The binder covers a surface of the DSBA-like thioredoxin domain-containing protein from Alphaproteobacteria that runs from an exposed strand, across a loop, to a helical patch of aromatic and aliphatic side chains. Every structure here is a model, and every verdict on binding comes from a computed assessment of the interface, not a measurement.

Target sequence: MPRFTYLYDTYCGWCYAGAPVISALVEAGAEVEMHHRWLFAPEHAQTMGSGLGRMIEQHDARAEQLSGQPFSETYRENILRAPEERLESTLTAQAAALVHDQGAKVEMALARRLQKARWEEGRSAQDAAYIEQILSDEFDTSTALSDASDAARAMAQETERLMHQYGLSGVPVLIMERDETLYNIALSDYYNRPEEITTLLR

Starting minibinder, 79 residues: DDSFSLILFQYEKDNNLYMFVFDSKSGLVKAYRKDLDTGEETFLDEMTVKEYYKYMKDDFPDEYYDSGYIFYYYYFFYR

A model of the two together, with the target as the first chain:
């Protein structure tokens, strides 16, 4: 059985496009090691009004076309076109750290739920209370996000080490190990047919 | 020994498998061709990671853009 390593940032639009593919892989029982990258750390956070919103809009259009994932009008109004909204994934990195030890099914379900909050519900990346409500109500986790700051930072440092070791720069990344050979899996081959990823398990 | 090789990208053409392999020891991307009938592998070239991404942008633009790499590049280096 092959083993997988998935490197992601919950708020990366291309990770959102690929999320159904990773979900199909995890639900099929694949061994997946999840690594939240924290690409949008505070020192790198930019606001939508900085020009970032226009760049994201172009990528969103292609990601929507390829994946069929919903990019709601609520998201466009509340997030994409809100000039002071920062693309910062601190809270999702903290949330991922809180559930990481529960395994890939739980962590991937959390990533999907937080992506829904962003792209379907138009919730701000800075809405800690809403994310904590999701964790409490849906993931049986009442720990405050700020209490996971050290764990999230440690996970981010390990993920950056892996990215550097692999010679890769962007997310999402899915690495498959089969018979001691490492492959960078082209997730874009699966965006419109996510269940086909399970053929890698044969 | 902590070294490894990662197949970054591969494709088939004219009954050959072309492979781009990141070699952690050298830090370079090495290109190979494998004859699918005989299994013979031939070293073709080596390049930096930056040169590899330029090659992907030029020769495999859909795979390049759809991978999220172009978003990363513009996020960190364009502004």
């Amino acid at each position: 059985m092959p083993r997988f390593t998935y490197l992601y940032d919950t708020y990366c639009g291309w990770c959102y496009a690929g999320a159904p593919v990773i979900s199909a892989l995890v639900e099929a029982g694949a061994e997946v090691e999840m690594h939240h990258r924290w690409l949008f750390a505070p020192e790198h956070a930019q606001t939508m009004g900085s020009g970032l919103g226009r760049m994201i809009e172009q990528h969103d259009a292609r990601a929507e076309q390829l994946s069929g994932q919903p990019f709601s009008e609520t998201y466009r109004e509340n997030i994409l076109r809100a000039p002071e909204e920062r693309l910062e994934s601190t809270l999702t990195a903290q949330a991922a750290a809180l559930v990481h030890d529960q395994g890939a099914k739980v962590e991937m379900a959390l990533a999907r739920r937080l992506q829904k909050a962003r792209w379907e519900e138009g919730r701000s990346a800075q809405d800690a209370a809403y994310i904590e409500q999701i964790l409490s109500d849906e993931f049986d986790t009442s720990t405050a996000l700020s209490d996971a700051s050290d764990a999230a930072r440690a996970m981010a440092q390990e993920t950056e080490r892996l990215m550097h070791q692999y010679g890769l720069s962007g997310v999402p990344v899915l690495i498959m190990e089969r018979d001691e050979t490492l492959y960078n899996i082209a997730l874009s081959d699966y965006y419109n047919r996510p269940e086909e990823i399970t053929t890698l398990l044969r | 020994d902590d070294s490894f090789s990662l197949i970054l990208f591969q494709y088939e053409k004219d009954n050959n498998l072309y492979m781009f392999v990141f070699d952690s020891k050298s830090g370079l991307v090495k290109a190979y061709r494998k004859d699918l009938d005989t299994g013979e592998e031939t070293f073709l070239d080596e390049m930096t990671v930056k040169e590899y991404y330029k090659y992907m942008k030029d020769d495999f633009p859909d795979e390049y853009y759809d991978s999220g790499y172009i978003f990363y590049y513009y996020y960190f280096f364009y502004r």

At the outset, the binder's first strand pairs with target Leu182 and Asn184, its second helix meets target Arg62, and its third helix lies against target Leu39, Phe40 and His44. Each mutant is compared with the reference, meaning the best design so far.

### Mutant 1

Leu8Pro, in the first strand, ranks far worse. Leu8 rests against target Leu168 and hydrogen-bonds through its backbone to target Asn184, whereas the mutant has no reliable docked position. Proline lacks an amide hydrogen and fits strands poorly, so it probably disrupts the pairing.

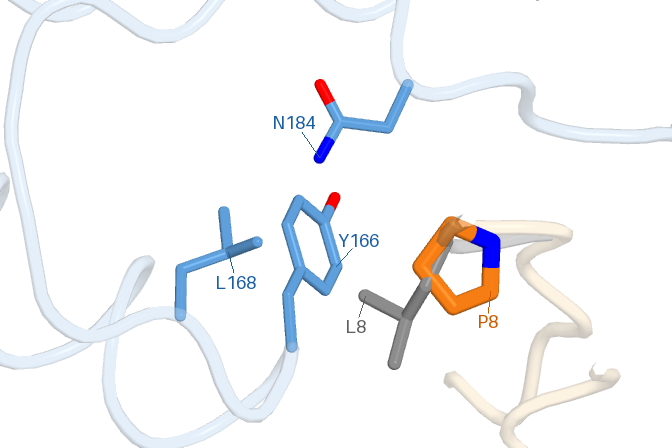
Leu8Pro near target Tyr166, Leu168 and Asn184, with the old side chain gray, the new one orange and the target's residues blue. These views use one predicted model apiece and draw its polar contacts as dashes; the description keeps to bonds found in a majority of the models.

### Mutant 2

With Phe4Lys, predicted affinity increases sharply. Phe4, in the loop before the first strand, lies against target Gln165, Tyr166 and Leu182. Lysine keeps the Leu182 contact and forms a salt bridge with target Glu177, despite the like charge of target Arg3 nearby. A flexible, charged side chain may suit this partly polar edge, though contacts also change elsewhere. This becomes the reference.

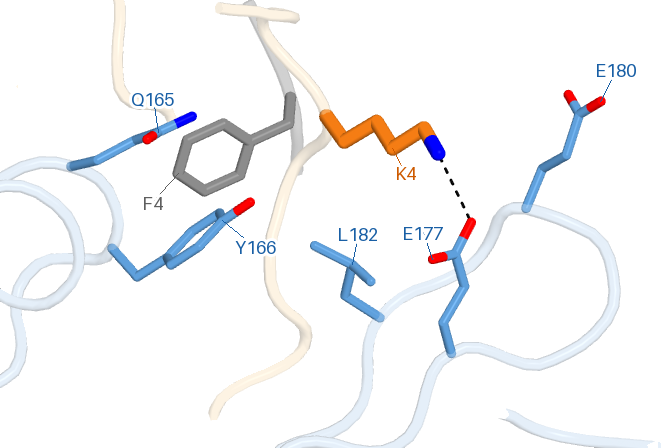
Phe4Lys with target Gln165, Tyr166, Glu177 and Leu182.

### Mutant 3

Leu8His ranks about level with the reference. Histidine preserves the strand's backbone bond to target Asn184, touches target Leu168 and hydrogen-bonds to the backbone of target Tyr166. Set beside the proline result, this suggests that the backbone matters more here than the side chain. Leu8 stays.

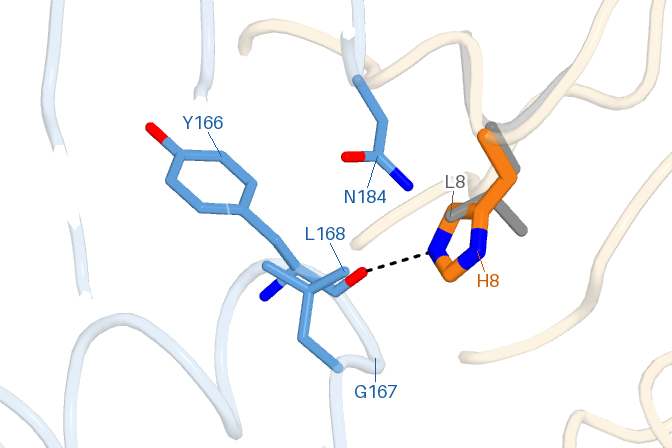
Leu8His with target Tyr166, Leu168 and Asn184.

### Mutant 4

Arg79Asn leaves predicted affinity essentially unchanged. Both versions of the binder's terminal residue only graze target Gln46, so the positive charge seems to contribute little. The mutation is not kept.

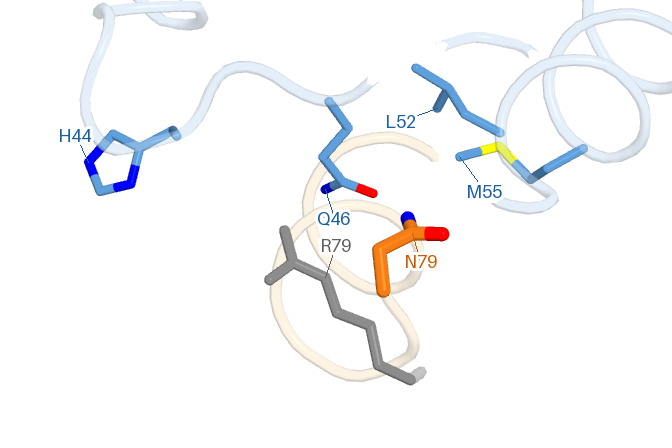
Arg79Asn near target His44, Gln46, Leu52 and Met55.

### Mutant 5

Ser24Ala + Tyr75Phe + Phe76His underperforms badly in silico. In the third helix, Tyr75 nestles among target Phe40, His44, Gln46, Leu52 and Met55 and hydrogen-bonds to the His44 backbone. Phenylalanine, lacking the hydroxyl, keeps only the packing against Phe40 and His44. The more polar His76 loses Phe76's hold on target Leu39 and His44, while loop position 24 skims target Gln165 either way. The helix mutations are the likelier causes, but their shares cannot be separated.

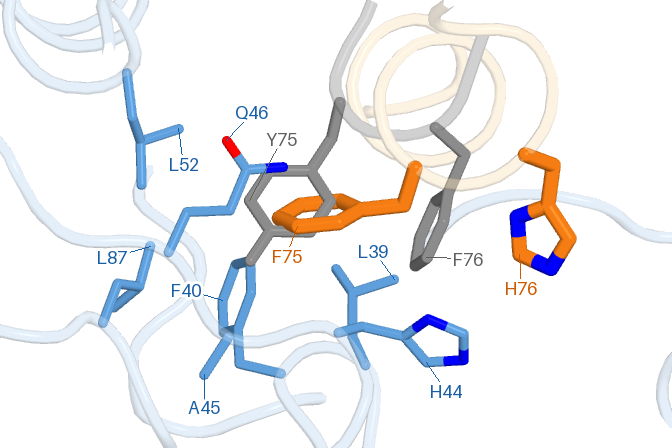
Tyr75Phe + Phe76His with target Leu39, Phe40, His44, Gln46 and Leu52.

### Mutant 6

With Leu6Ser + Tyr69Leu + Tyr72Gln, the modelled interface deteriorates severely, and no dependable pose remains. In the reference, first-strand Leu6 sits among target Tyr166, Leu168, Ile175 and Leu182 to Asn184. On the third helix, Tyr69 touches target Ser169, and Tyr72 spans target Arg37, Leu39, Ser169 and Gly170. Smaller polar residues at 6 and 72 plausibly weaken two separate anchors at once.

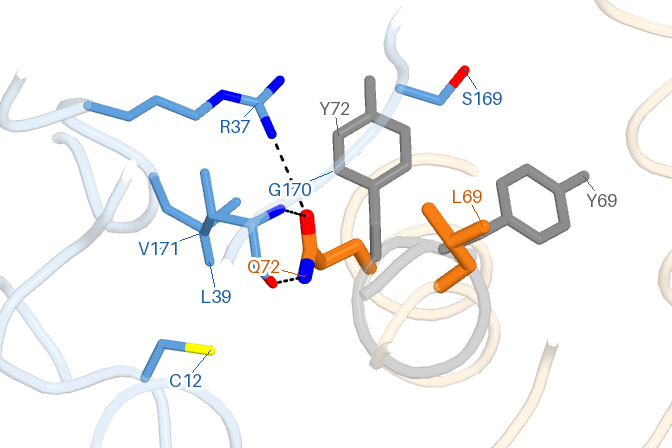
Tyr69Leu + Tyr72Gln with target Arg37, Leu39, Ser169 and Gly170.

### Mutant 7

Phe22Leu + Phe71Tyr + Phe76Ala ranks far below the reference. On the second strand, Phe22 covers target Gln165 to Gly167, while leucine reaches only Tyr166. On the third helix, Tyr71 retains target Trp14, Phe40 and Met55 but exchanges His59 for Cys12, and Ala76 is too short for target Leu39 and His44. Binder Tyr75 also loses its hydrogen bond. Reduced aromatic packing is a reasonable explanation, though no single mutation can be blamed.

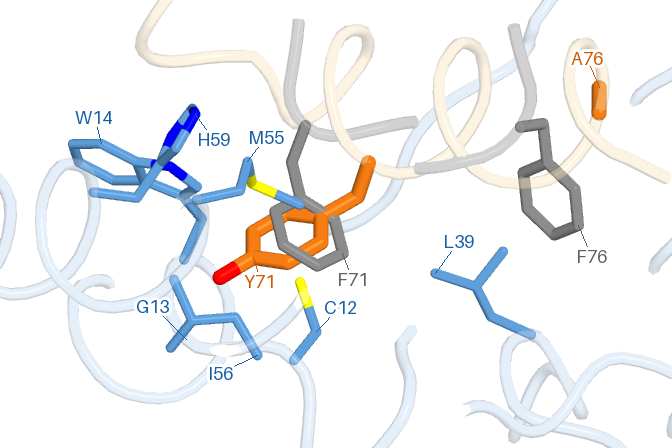
Phe71Tyr + Phe76Ala with target Cys12, Trp14, Leu39, Met55 and His59.

### Mutant 8

For Val49Tyr + Tyr69Leu + Tyr75Lys, predicted affinity decreases steeply. Tyr49, in the first helix, bonds to the backbone of target Gly167, which valine only brushed, and Leu69 moves from target Ser169 to Gly170 and Val171. Lys75 keeps none of the tyrosine's contacts, and the binder shifts. A charged chain is probably a poor substitute for a ring beside target Phe40 and Leu52.

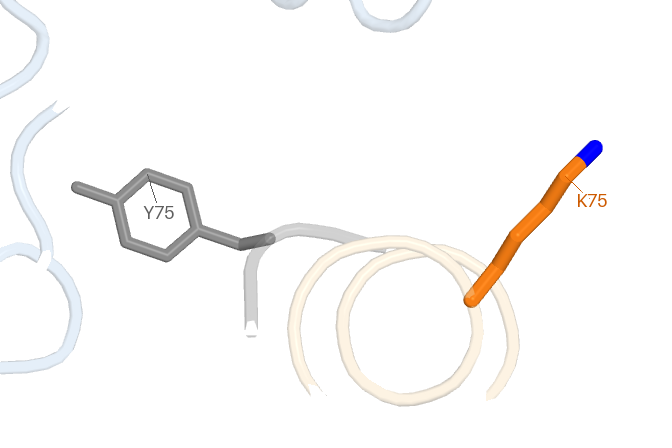
Tyr75Lys, with the old binder laid onto the new pose.

### Mutant 9

Glu63Tyr outperforms the reference in silico. Glu63, in the second helix, has no lasting contact with the target. Tyrosine lies against target Ala186 and Asp189 and hydrogen-bonds to the latter, while binder Asp66 regains a backbone bond to target Tyr191. The gain may come from filling unused surface and removing a negative charge near an aspartate. Tyr63 joins Lys4 in the reference.

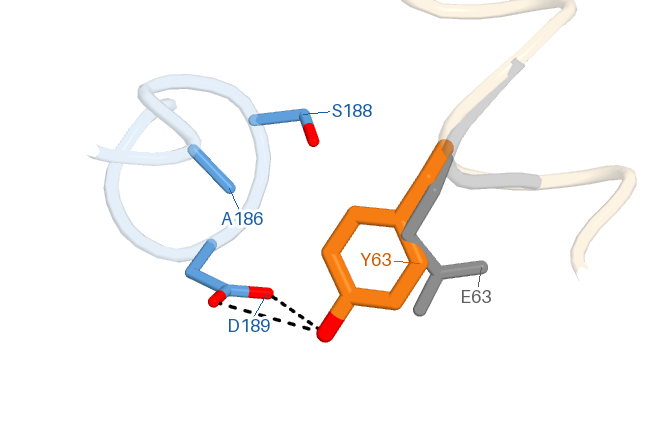
Glu63Tyr with target Ala186, Ser188 and Asp189.

### Mutant 10

Gln10Asn + Tyr75Pro + Arg79Phe ranks much worse. The shorter Asn10, in the first strand, hardly reaches target Tyr183, and Phe79 finds no steady partner. Pro75 gives up the whole site around target His44, the binder shifts, and its Phe71 leaves target Phe40 and Met55. Proline removes the ring and probably distorts the helix, making it the main suspect.

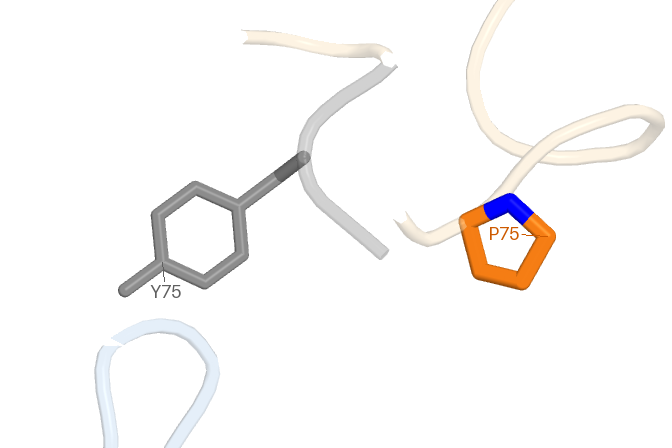
Tyr75Pro, with the old binder laid onto the new pose.

### Mutant 11

With Tyr72Arg, the modelled interface deteriorates. Tyr72 lies across target Leu39, Ser169 and Gly170, whereas arginine only skims target Gly13 and Trp14. The pose moves, and binder Phe71 loses target Phe40. This lone mutation suggests that a flat ring at 72 helps seat the third helix.

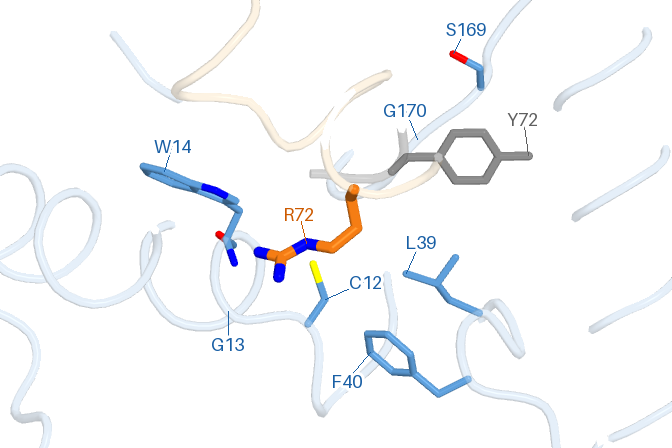
Tyr72Arg with target Gly13, Trp14, Leu39, Ser169 and Gly170.

### Mutant 12

Tyr74Asp makes no clear difference to the ranking. This third-helix tyrosine has only a glancing contact with target His59. Aspartate hydrogen-bonds to it and touches target Met55, but binder Asp66 loses its bond to target Tyr191, which may offset the gain. The reference stands.

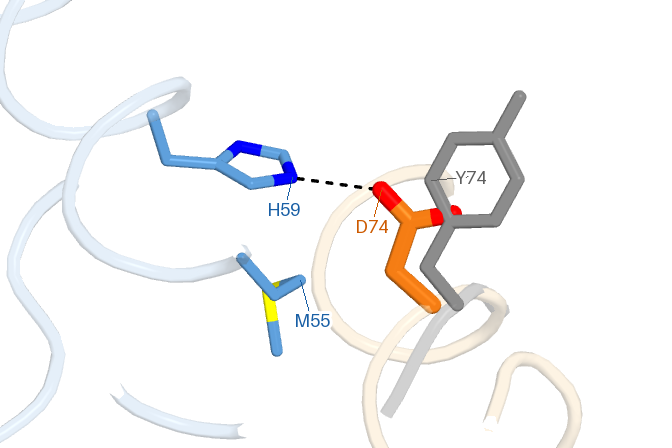
Tyr74Asp with target Met55 and His59.

### Mutant 13

Ser5Tyr performs much like the reference in silico and is not kept. Serine grazes target Leu182 from the N-terminal loop, and tyrosine adds only a faint contact with target Tyr166. Binder Lys4 trades target Glu177 and Leu182 for Gln165 at no evident cost, so its salt bridge may not be the whole reason for its benefit.

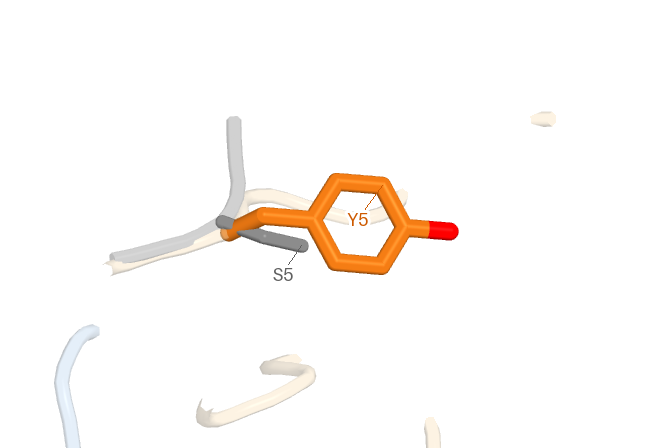
Close-up of Ser5Tyr.

### Mutant 14

Phe9Tyr + Phe22Tyr + Tyr69Leu ranks better. The mutated residues' own contacts do not explain why: first-strand position 9 stays off the target, 22 still covers target Gln165 to Gly167, and 69 still touches target Ser169. Elsewhere, binder Tyr53 gains hydrogen bonds to the backbone of target Gly167 and Ser169, although binder Tyr63 loses its bond to target Asp189. The effect may be indirect, and all three mutations enter the reference together. Leu69 is evidently tolerated here, which points toward its companions as the trouble in mutants 6 and 8.

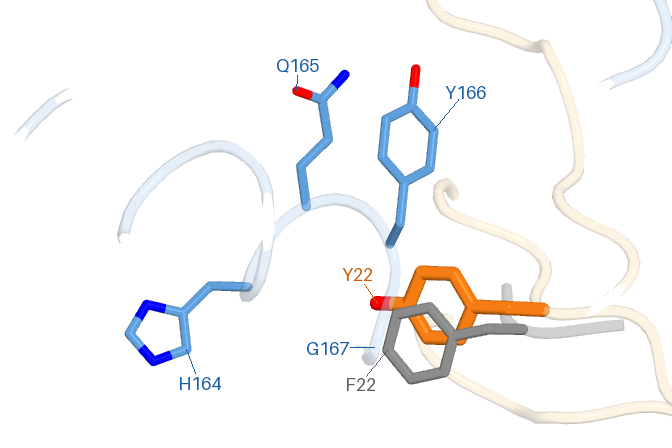
Phe22Tyr with target His164, Gln165, Tyr166 and Gly167.

### Mutant 15

Tyr53Leu decreases predicted affinity. From the first helix, Tyr53 bonds to the backbone of target Gly167 and Ser169. Leucine is shorter, has no hydroxyl and only brushes Ser169. The exposed backbone of this target loop appears to reward a polar partner with enough reach.

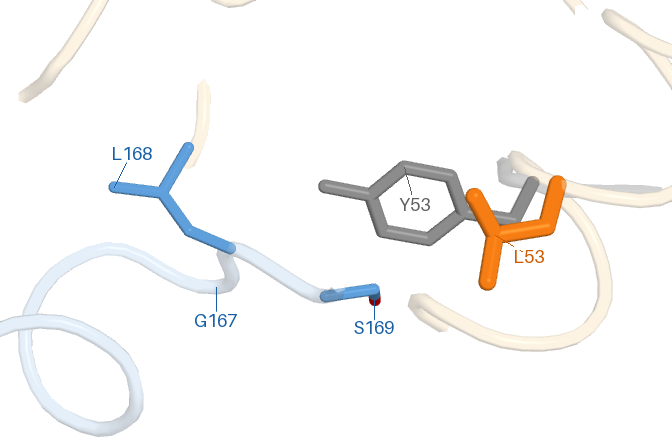
Tyr53Leu with target Gly167, Leu168 and Ser169.

### Mutant 16

Ser5Tyr + Tyr74Asp + Arg79Asn underperforms in silico, although each mutation was neutral on an earlier reference. Asp74 again bonds to target His59, Tyr5 grazes target Leu182, and Asn79 drifts from target Gln46. Binder Lys4 loses target Glu177 and Leu182, but that also happened harmlessly in mutant 13. Small costs may be adding up, or the newer reference may be less tolerant.

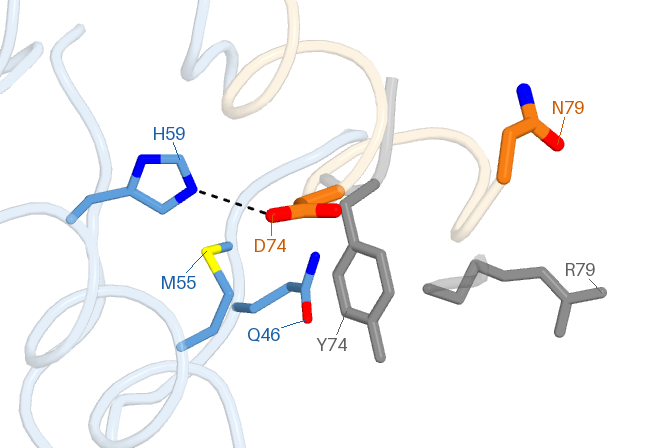
Tyr74Asp + Arg79Asn with target Gln46, Met55 and His59.

### Mutant 17

Ser5Tyr + Leu8His + Tyr53Leu ranks worse. His8 keeps the strand bond to target Asn184 and again bonds to the backbone of target Tyr166. Tyr5 makes little contact, and binder Lys4 once more loses its salt bridge. Leu53 forfeits the hydrogen bonds to the target loop, and since that mutation hurts alone, it could account for the drop.

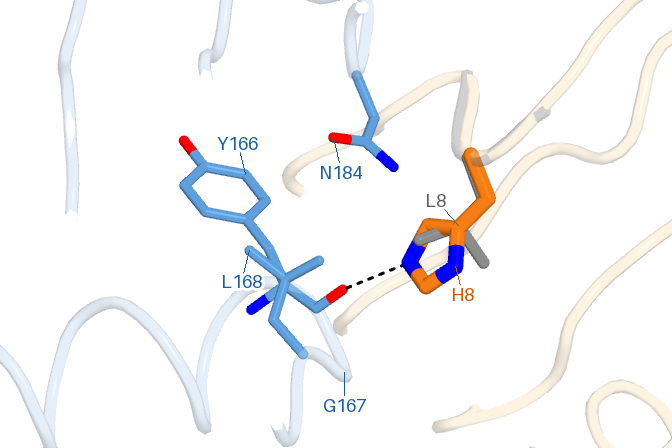
Leu8His with target Tyr166, Gly167, Leu168 and Asn184.

### Mutant 18

With Ile70Gly, the modelled interface holds about steady. Ile70, in the third helix, leans on target His59, which glycine scarcely reaches, so this contact seems dispensable. Glycine generally destabilizes helices and offers no gain here, and Ile70 stays.

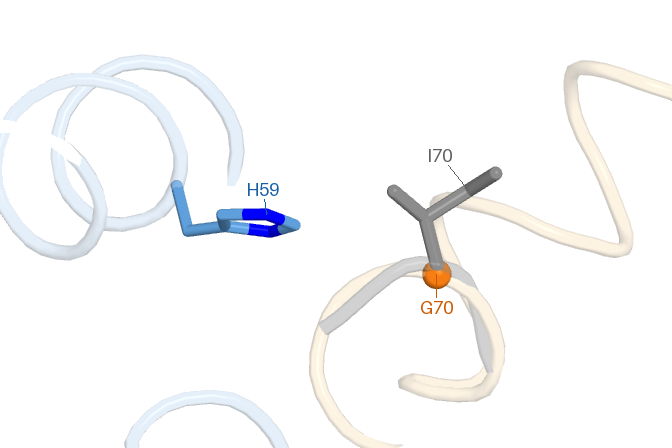
Ile70Gly with target His59.

### What the predictions favor

The best design is mutant 14, which carries Phe4Lys + Phe9Tyr + Phe22Tyr + Glu63Tyr + Tyr69Leu. It ranks far better than the start, and its interface is predicted with confidence.

Final sequence: DDSKSLILYQYEKDNNLYMFVYDSKSGLVKAYRKDLDTGEETFLDEMTVKEYYKYMKDDFPDYYYDSGLIFYYYYFFYR

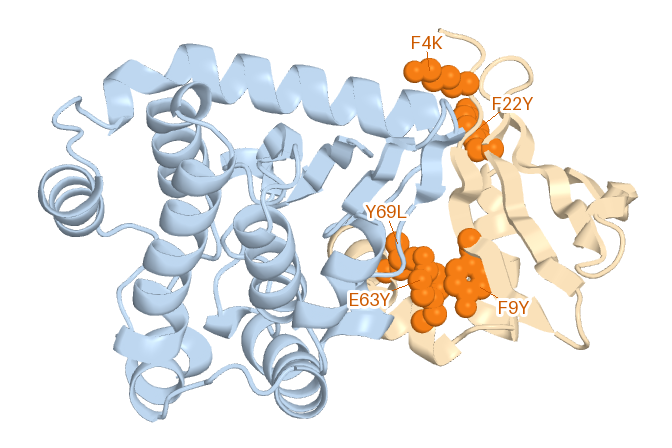
The final complex, with the target pale blue, the binder pale orange and the side chains that differ from the start as orange spheres.

At the target's exposed strand, the predictions favor an unbroken binder strand at positions 6 to 8, paired with target Leu182 and Asn184, probably with a hydrophobic side chain at 6. Position 8 accepts leucine or histidine. Lysine is preferred to phenylalanine at 4, near target Glu177.

Around target Leu39, Phe40, His44 and Met55, they favor the aromatic face formed by binder Phe71, Tyr72, Tyr75 and Phe76. Only Tyr72 is tested alone, but every mutant that replaces Tyr75 or Phe76 ranks far worse. They also favor tyrosine at 53, bonding to the backbone of the target's Gly167 to Ser169 loop, and at 63, against target Ala186. Every improved design keeps a ring at 22.

Positions 5, 70, 74 and 79 each tolerate a single change, though neutral mutations are not necessarily safe in combination. The changes to avoid are proline in the paired strand or the contact helix, leucine at 53, and small or charged replacements for the rings at 72, 75 and 76.